Mutating a minibinder against an Immunity protein 63 domain-containing protein

The target is an Immunity protein 63 domain-containing protein.

Target sequence: MTAGFSSEVQTIVGPLLAELGFVLDEVDDSPDQGGIERHIVYYRSSDCKMQIYEYSREGEVNSMIATLDAPNEFGLTSKQWHYISKFSKRSDVPPQERLRLAIAEANTYANPLEWVRDRIAKYYESAHAGILEMYGFG

Starting binder: MKLYEVKRDIKFEEDGDEPQEVTIRIRDYDDDIYIVYSAVKNPGGVELFNYLDEFKSLDEAKEFLKELGFDPEKLSIIESEN

The predicted pose of the binder on its target:
């Protein structure tokens, strides 16, 4: 018997999110309007929200961040939810080399949720500061 | 919302591995938001989606595509839901 997406998120990503001050908020397994399978797990902290999702149309598994006043809604179609890496400082590395490094890193993962967990660990500090600054809370 | 994509086989110099197909997509939100990301299936069959950057116009996204080593003239529209 395979675990559902929300159970896998809670097992693989949940411990990191708890260390960062998040608690599970909501699980949404409703398909999109076209009937495409979609799974979203929402977490919240004292000052922001995170979601981890799986969307079968594109096969995308990823994470996004928002402020507390953002509605719990699918991040891919939202203007209030942003990819966790959006707020990272740009490096002097040329874009083509950044792409090569990103692909090389991604090639080391057999489980997309372990990749998501590690990206949250890498980018949360800048994303937290960035989202609060973007919406005037910081 | 529209999706544009272009694909290219890329061989990474670090080893003698076979070329890997790299897809770059531009997601057009119709509201001056263009998100560029890579979509690559790794050797284990897992496809990962890396956000790369975001722009206010398609022209800017196309310039970034050139910087990534891709030809914007090869972009094709993939129908996507709105």
């Amino acid at each position: 018997m395979t675990a559902g997406f929300s159970s896998e998120v809670q097992t693989i990503v949940g411990p990191l999110l708890a260390e960062l001050g998040f608690v599970l908020d909501e699980v949404d397994d409703s398909p999109d309007q076209g009937g495409i399978e979609r799974h979203i797990v929402y977490y919240r902290s004292s000052d922001c929200k995170m979601q981890i999702y799986e969307y079968s149309r594109e096969g995308e598994v990823n994470s996004m961040i928002a402020t507390l006043d953002a509605p719990n809604e699918f991040g891919l179609t939202s203007k209030q939810w942003h990819y966790i890496s959006k707020f990272s400082k740009r490096s002097d590395v040329p874009p083509q080399e950044r792409l090569r490094l990103a692909i090389a890193e991604a090639n080391t993962y057999a489980n997309p949720l372990e990749w998501v967990r590690d990206r949250i660990a890498k980018y949360y500090e800048s994303a937290h500061a960035g989202i609060l600054e973007m919406y005037g809370f910081g | 919302m529209k999706l544009y994509e272009v694909k290219r086989d890329i061989k990474f110099e670090e080893d003698g591995d076979e070329p890997q197909e790299v897809t770059i997509r531009i997601r057009d939100y119709d509201d001056d938001i263009y998100i560029v990301y890579s979509a690559v299936k790794n050797p284990g069959g897992v496809e990962l989606f890396n956000y790369l950057d975001e722009f206010k116009s398609l022209d800017e996204a196309k310039e970034f595509l050139k910087e990534l080593g891709f030809d914007p003239e090869k972009l094709s529209i993939i129908e996507s839901e709105n």

Every structure and binding effect described here is a computational prediction, not a measurement.

The first mutant carries F64I and L68M in the binder's helix, where Phe64 rests on target Pro95, and Leu68 on target Pro95 and Leu99. Is binding better afterwards, or not?

Prediction: Not better; about the same. Both replacements keep those contacts, suggesting that other hydrophobic side chains can serve here. The starting design remains the incumbent, the best so far and the parent of the next mutant.

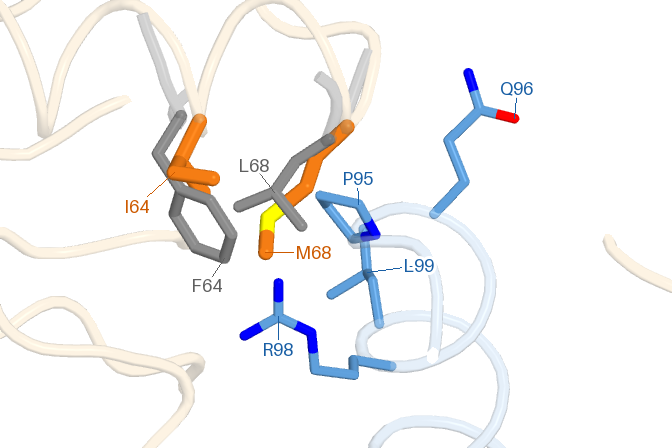
F64I and L68M beside target Pro95 and Leu99, with old side chains gray, new ones orange and target residues blue. The close-ups each come from a single predicted structure, whose polar contacts are dashed; the text goes by what most predictions agree on, which may be fewer bonds.

In the binder's fourth strand, Leu48 lies against target Ala106, Pro112 and Trp115, and Tyr51 against target Tyr83 and Lys86. Do L48F and Y51P leave the target bound more firmly?

Prediction: Yes, more firmly, and both are carried forward. Phe48 adds target Tyr109 to its partners, while Pro51 keeps only target Tyr83. The aromatic ring probably fills this hydrophobic patch better, though neither mutation is tested alone.

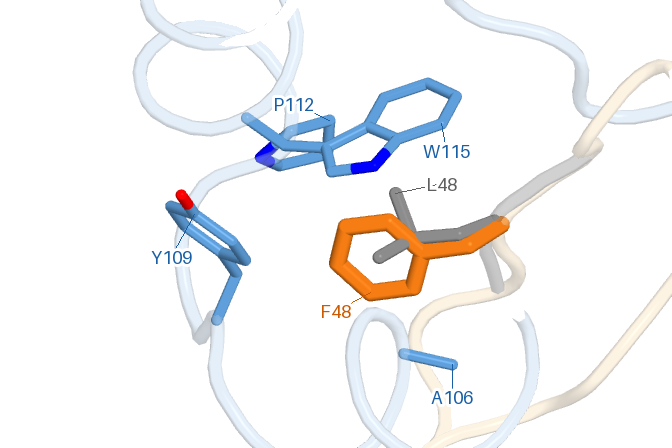
L48F among target Ala106, Tyr109, Pro112 and Trp115.

Binder Arg27 contacts target Glu58, Leu76 and Tyr83, Tyr29 hydrogen-bonds to target Leu76, Asp53 pairs with target Arg90 and Arg98, and Glu81 has no steady partner. True or false: R27P, Y29T, D53E and E81R together weaken binding.

Prediction: True, it weakens. Pro27 and Thr29 disengage, Glu53 keeps only target Arg98, and Arg81 puts positive charge near target Arg57. Lost polar bonds and repulsion may both contribute.

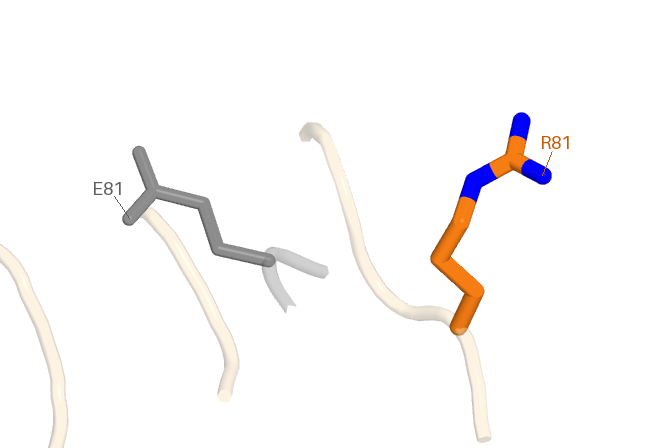
E81R, with the old binder laid onto the new pose and no target residue near enough to draw.

Binder Val22 touches target Ile103, and Asn42 hydrogen-bonds to the backbone of target Tyr109. Is complex formation favoured or disfavoured by the strand mutations V22T and N42V?

Prediction: Strongly disfavoured. Thr22 only grazes target Leu99 and Ile103. Val42 meets target Ala106 and Asn107, but its side chain cannot hydrogen-bond. Each site seems to receive the polarity that suits the other.

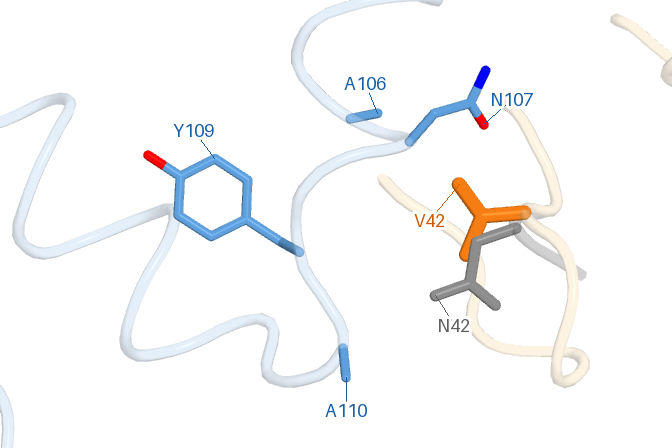
N42V near target Ala106, Asn107 and Tyr109.

Binder Phe12 covers target Arg100 and Ile103, while Val46 and Glu67 meet target Pro112 and Pro95, respectively. Binder Asn50 touches target Ala102 and Trp115 and hydrogen-bonds to Glu105 and Arg119. Does binding improve with F12S, V46W, N50H and E67W?

Prediction: No, it worsens. The tryptophans keep the proline contacts and His50 bonds to target Glu105 and Trp115, but Ser12 loses touch. Giving up that packing may outweigh the gains.

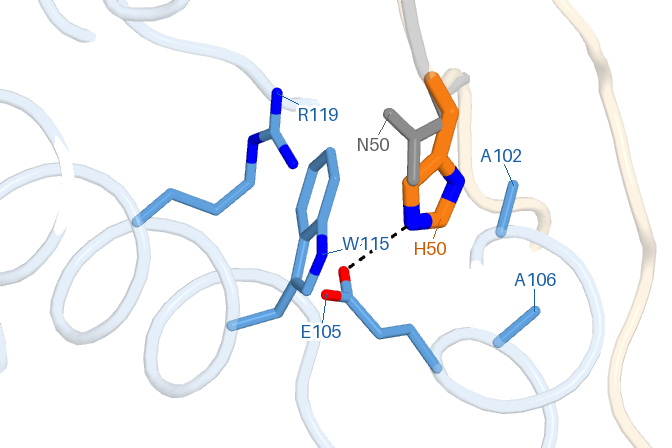
N50H near target Ala102, Glu105, Trp115 and Arg119.

Binder Glu47 skims target Glu58 and Gly59, and Phe48 occupies the patch around target Tyr109. With E47Y and F48M, is the target held more firmly than by the incumbent?

Prediction: No, less firmly. Tyr47 hardly engages, and Met48 loses target Tyr109. A flexible chain may be a poor substitute for the flat ring.

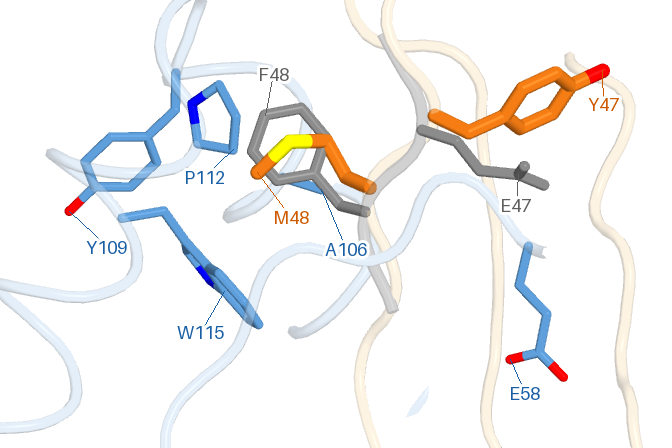
E47Y and F48M with target Glu58, Tyr109 and Trp115.

Binder Phe12 lies on target Arg100 and Ile103, Phe64 and Leu68 together cover target Pro95, Arg98 and Leu99, and Glu79 is free. True or false: F12Y, F64L, L68S and E79K make a weaker binder.

Prediction: True, much weaker. Tyr12 keeps its contacts, but Leu64 retains only target Pro95, Ser68 scarcely reaches, and Lys79 approaches the like-charged target Arg57. Binder Leu52 and Asp53 also release target Arg98. Thinner helix packing is one plausible cause.

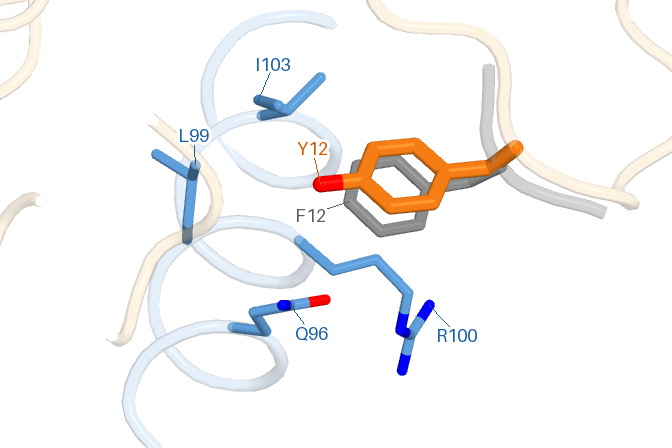
F12Y beside target Arg100 and Ile103.

Binder Leu3 and Glu47 brush target Glu58, Asn42 bonds to target Tyr109, and Phe64 meets target Pro95 and Arg98. Do L3K, N42G, E47D and F64Y favour or disfavour the complex?

Prediction: They disfavour it. Lys3 gains a salt bridge to target Glu58 and Asp47 changes little, but Gly42 loses the hydrogen bond and Tyr64 loses target Arg98. The new charge pair apparently cannot compensate.

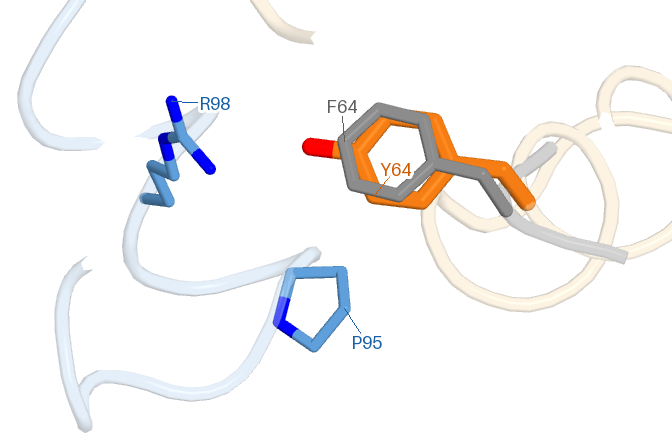
F64Y beside target Pro95 and Arg98.

In the binder's loops, Pro43 just reaches target Asn107 and Glu79 has no lasting contact. Is binding better after P43L and E79Y, or not?

Prediction: Not better; essentially unchanged, so the incumbent stays. Leu43 finds no partner, while Tyr79 leans on target Arg57. These positions look peripheral.

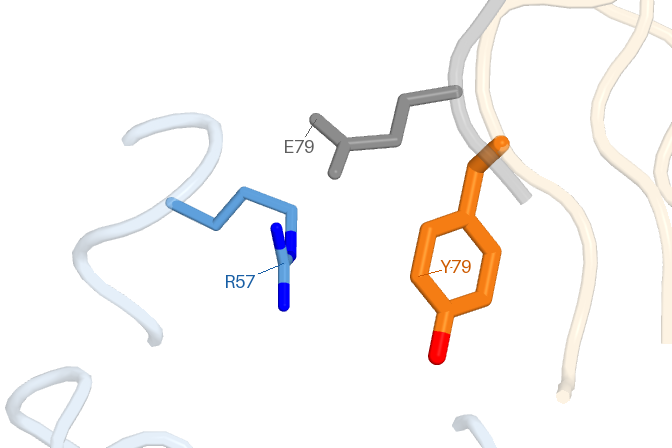
E79Y beside target Arg57.

Binder Ser38 grazes target Leu99 and Ala102, while Phe49 spans target Glu58, Gly59 and Glu60. Do S38M and F49S tighten the hold on the target?

Prediction: No, it is about as firm, and neither is kept. Met38 settles against target Leu99, Ala102 and Ile103. Ser49 covers only target Glu60 but preserves a backbone hydrogen bond to target Asn62. Gains and losses may cancel.

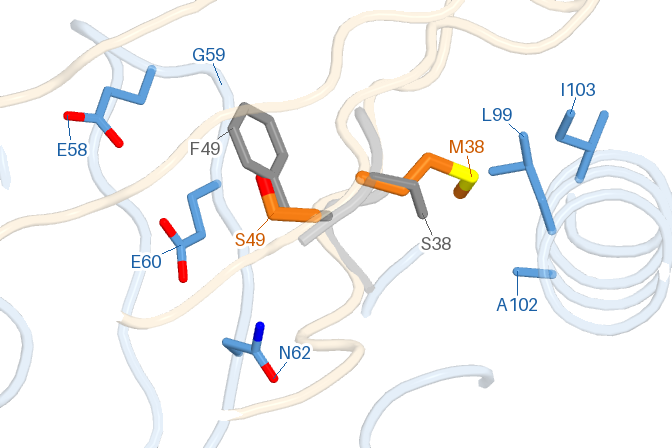
S38M and F49S with target Glu58, Glu60, Asn62, Leu99, Ala102 and Ile103.

Binder Phe12 sits on target Arg100 and Ile103, and Phe64 on target Pro95 and Arg98. True or false: F12M with F64K weakens binding.

Prediction: True. Met12 keeps its partners and adds target Ala104, whereas Lys64 trades packing for a positive charge near target Arg98, making it the likelier cause.

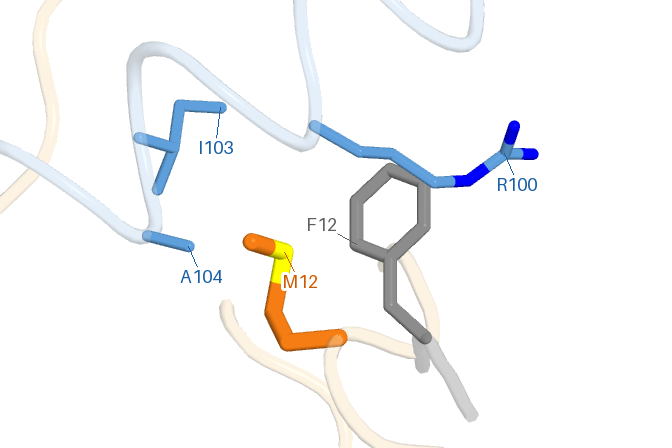
F12M with target Arg100, Ile103 and Ala104.

Binder Tyr29 and Asn42 hydrogen-bond to the target backbone at Leu76 and Tyr109, respectively. Is complex formation favoured or disfavoured by Y29M and N42L?

Prediction: Heavily disfavoured. Both bonds vanish, leaving Met29 with glancing contacts and Leu42 against target Asn107. Nonpolar bulk seems unable to replace these polar anchors.

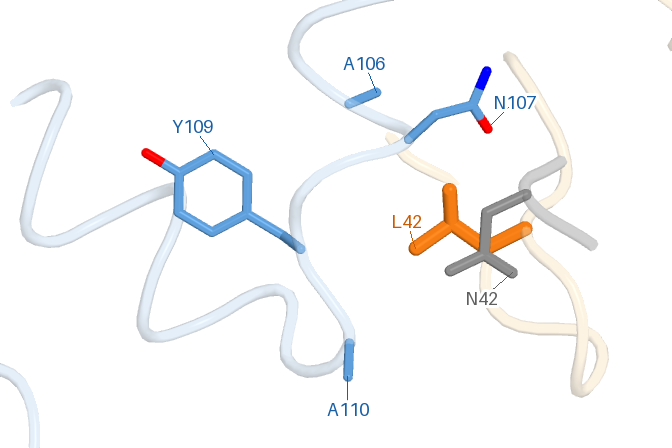
N42L near target Ala106, Asn107 and Tyr109.

Binder Gln20 bonds to target Asn107, Phe48 fills the target's Tyr109 patch, Asp53 pairs with target Arg90 and Arg98, and Glu67 touches target Pro95. Is binding better with Q20E, F48I, D53S and E67M?

Prediction: No, worse. Glu20 and Met67 keep their contacts, but Ile48 misses target Tyr109 and Ser53 forms neither salt bridge. Those losses probably explain the decline.

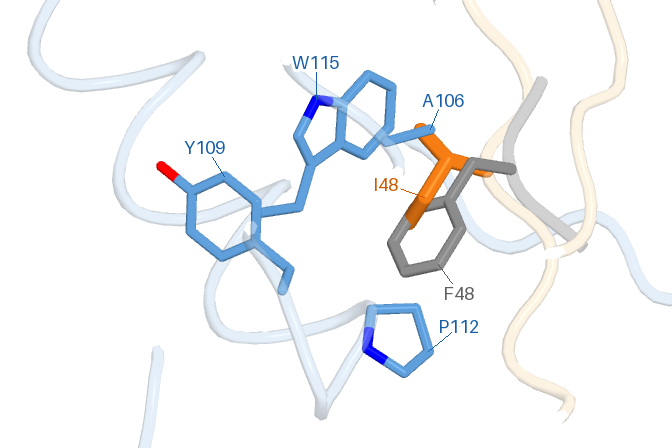
F48I among target Ala106, Tyr109, Pro112 and Trp115.

Binder Val22 meets target Ile103, Asp31 meets target Lys79, Lys41 skims target Asn107, and Asp53 bridges target Arg90 and Arg98. Do V22P, D31Y, K41H and D53H leave the target more firmly bound?

Prediction: No, far less firmly. Tyr31 gains a bond to the backbone of target Lys79, but His41 disengages and His53 loses both salt bridges. Pro22 still touches target Ile103, though proline may strain this strand.

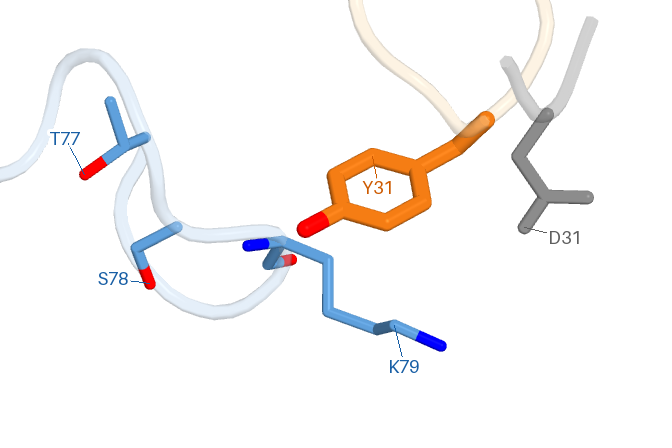
D31Y beside target Thr77, Ser78 and Lys79.

Binder Tyr37 lightly brushes target Glu58, and Phe48 nestles among target Ala106, Tyr109, Pro112 and Trp115. True or false: Y37N and F48K give a weaker binder.

Prediction: True, weaker. Asn37 only grazes target Tyr83. Lys48 keeps the ring's partners and bonds to the backbone of target Tyr109, while binder Asn42 loses its own bond there. Placing a charge in a hydrophobic patch is probably costly.

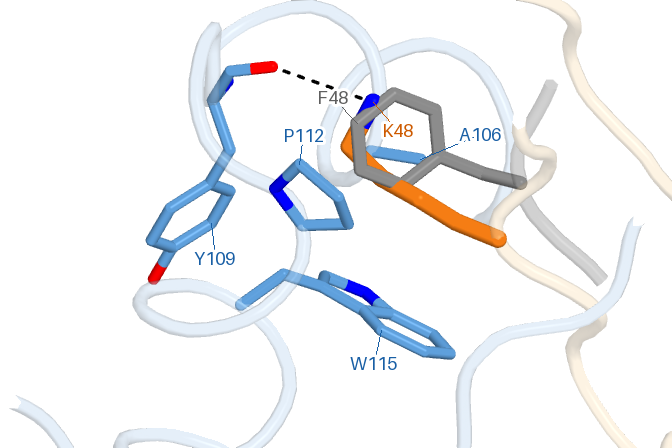
F48K among target Ala106, Tyr109, Pro112 and Trp115.

Binder Ile35 presses on target Tyr83, and Phe64 on target Pro95 and Arg98. Do I35V and F64Q favour or disfavour the complex?

Prediction: They disfavour it. The shorter Val35 and polar Gln64 scarcely reach those partners, which suggests a loss of hydrophobic packing.

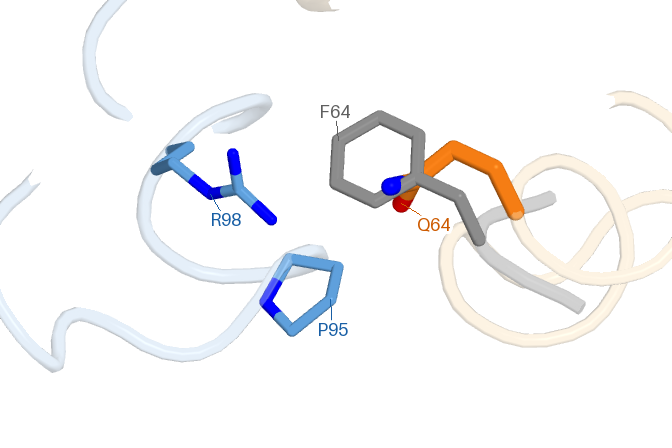
F64Q beside target Pro95 and Arg98.

Binder Phe12 covers target Arg100 and Ile103, Gly44 has no steady partner, Phe49 lies along target Glu58 to Glu60, and Leu52 makes a backbone hydrogen bond to target Arg98. Is binding better after F12L, G44L, F49H and L52F, or not?

Prediction: Better, yes, and all are carried forward. Leu12 adds target Ala104, Leu44 reaches target Ala110, and His49 hydrogen-bonds to the backbone of target Glu58. Phe52 keeps its backbone bond and spreads over target Arg98, Leu99 and Ala102. Broader packing probably helps, but no single mutation can be credited.

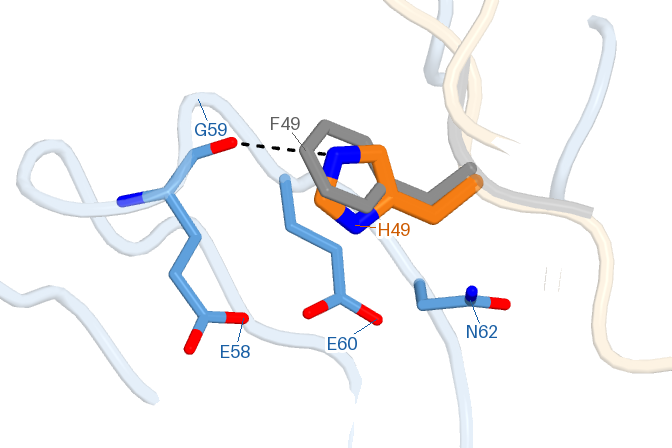
F49H with target Glu58, Gly59, Glu60 and Asn62.

Binder Arg27 pairs with target Glu58 and hydrogen-bonds to target Tyr83, while Leu68 touches target Pro95. Do R27F and L68I leave the target bound more firmly?

Prediction: No, less firmly. Ile68 keeps its contact, but Phe27 loses both polar links, and binder Asp31 loses its salt bridge to target Lys79. The missing arginine seems the likelier cause.

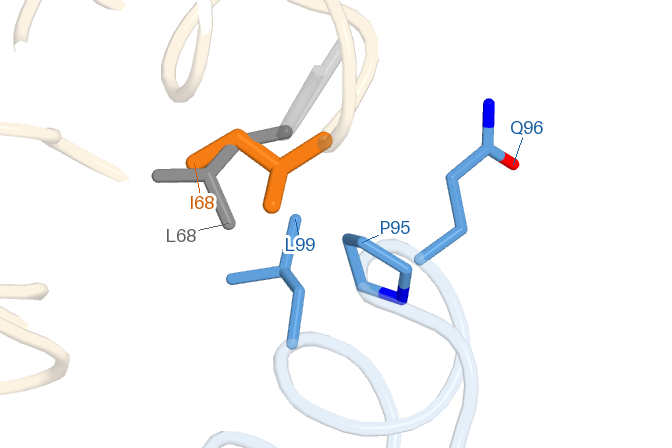
L68I near target Pro95, Gln96 and Leu99.

The best design overall, predicted to bind better than the start and with a confidently modelled interface, carries F12L, G44L, L48F, F49H, Y51P and L52F.

Final binder: MKLYEVKRDIKLEEDGDEPQEVTIRIRDYDDDIYIVYSAVKNPLGVEFHNPFDEFKSLDEAKEFLKELGFDPEKLSIIESEN

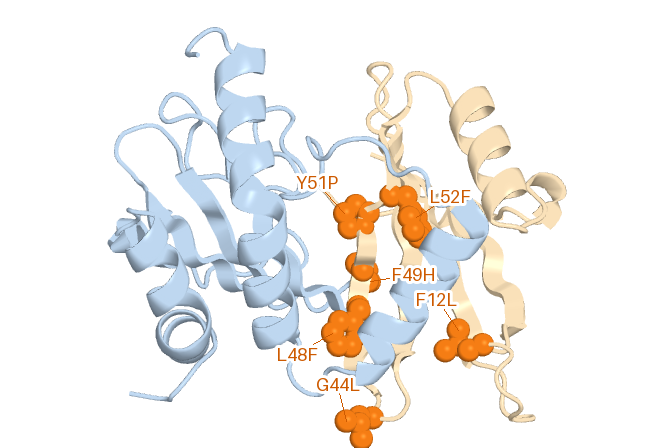
The final complex, with the target pale blue, the binder pale orange and side chains that differ from the start as orange spheres.

Because the mutations come in groups, preferences at single positions are inferences. The predictions favour hydrophobic cover along the target's helices: an aromatic ring at binder position 48 against target Tyr109 and Trp115, another at 52 over target Leu99, and nonpolar side chains at 12 and 22 for target Ile103, and at 64 and 68 for target Pro95. Binder Ile35 and Leu44 extend that cover to target Tyr83 and Ala110.

They also favour keeping the polar anchors: binder Asn42 for the backbone of target Tyr109, Asp53 for target Arg98, Arg27 for target Glu58 and Tyr83, and Tyr29 for the backbone of target Leu76. They argue against making these anchors nonpolar, putting small polar residues at binder positions 12, 22 or 68, and bringing positive charge into the target's Tyr109 patch or near its Arg57 and Arg98.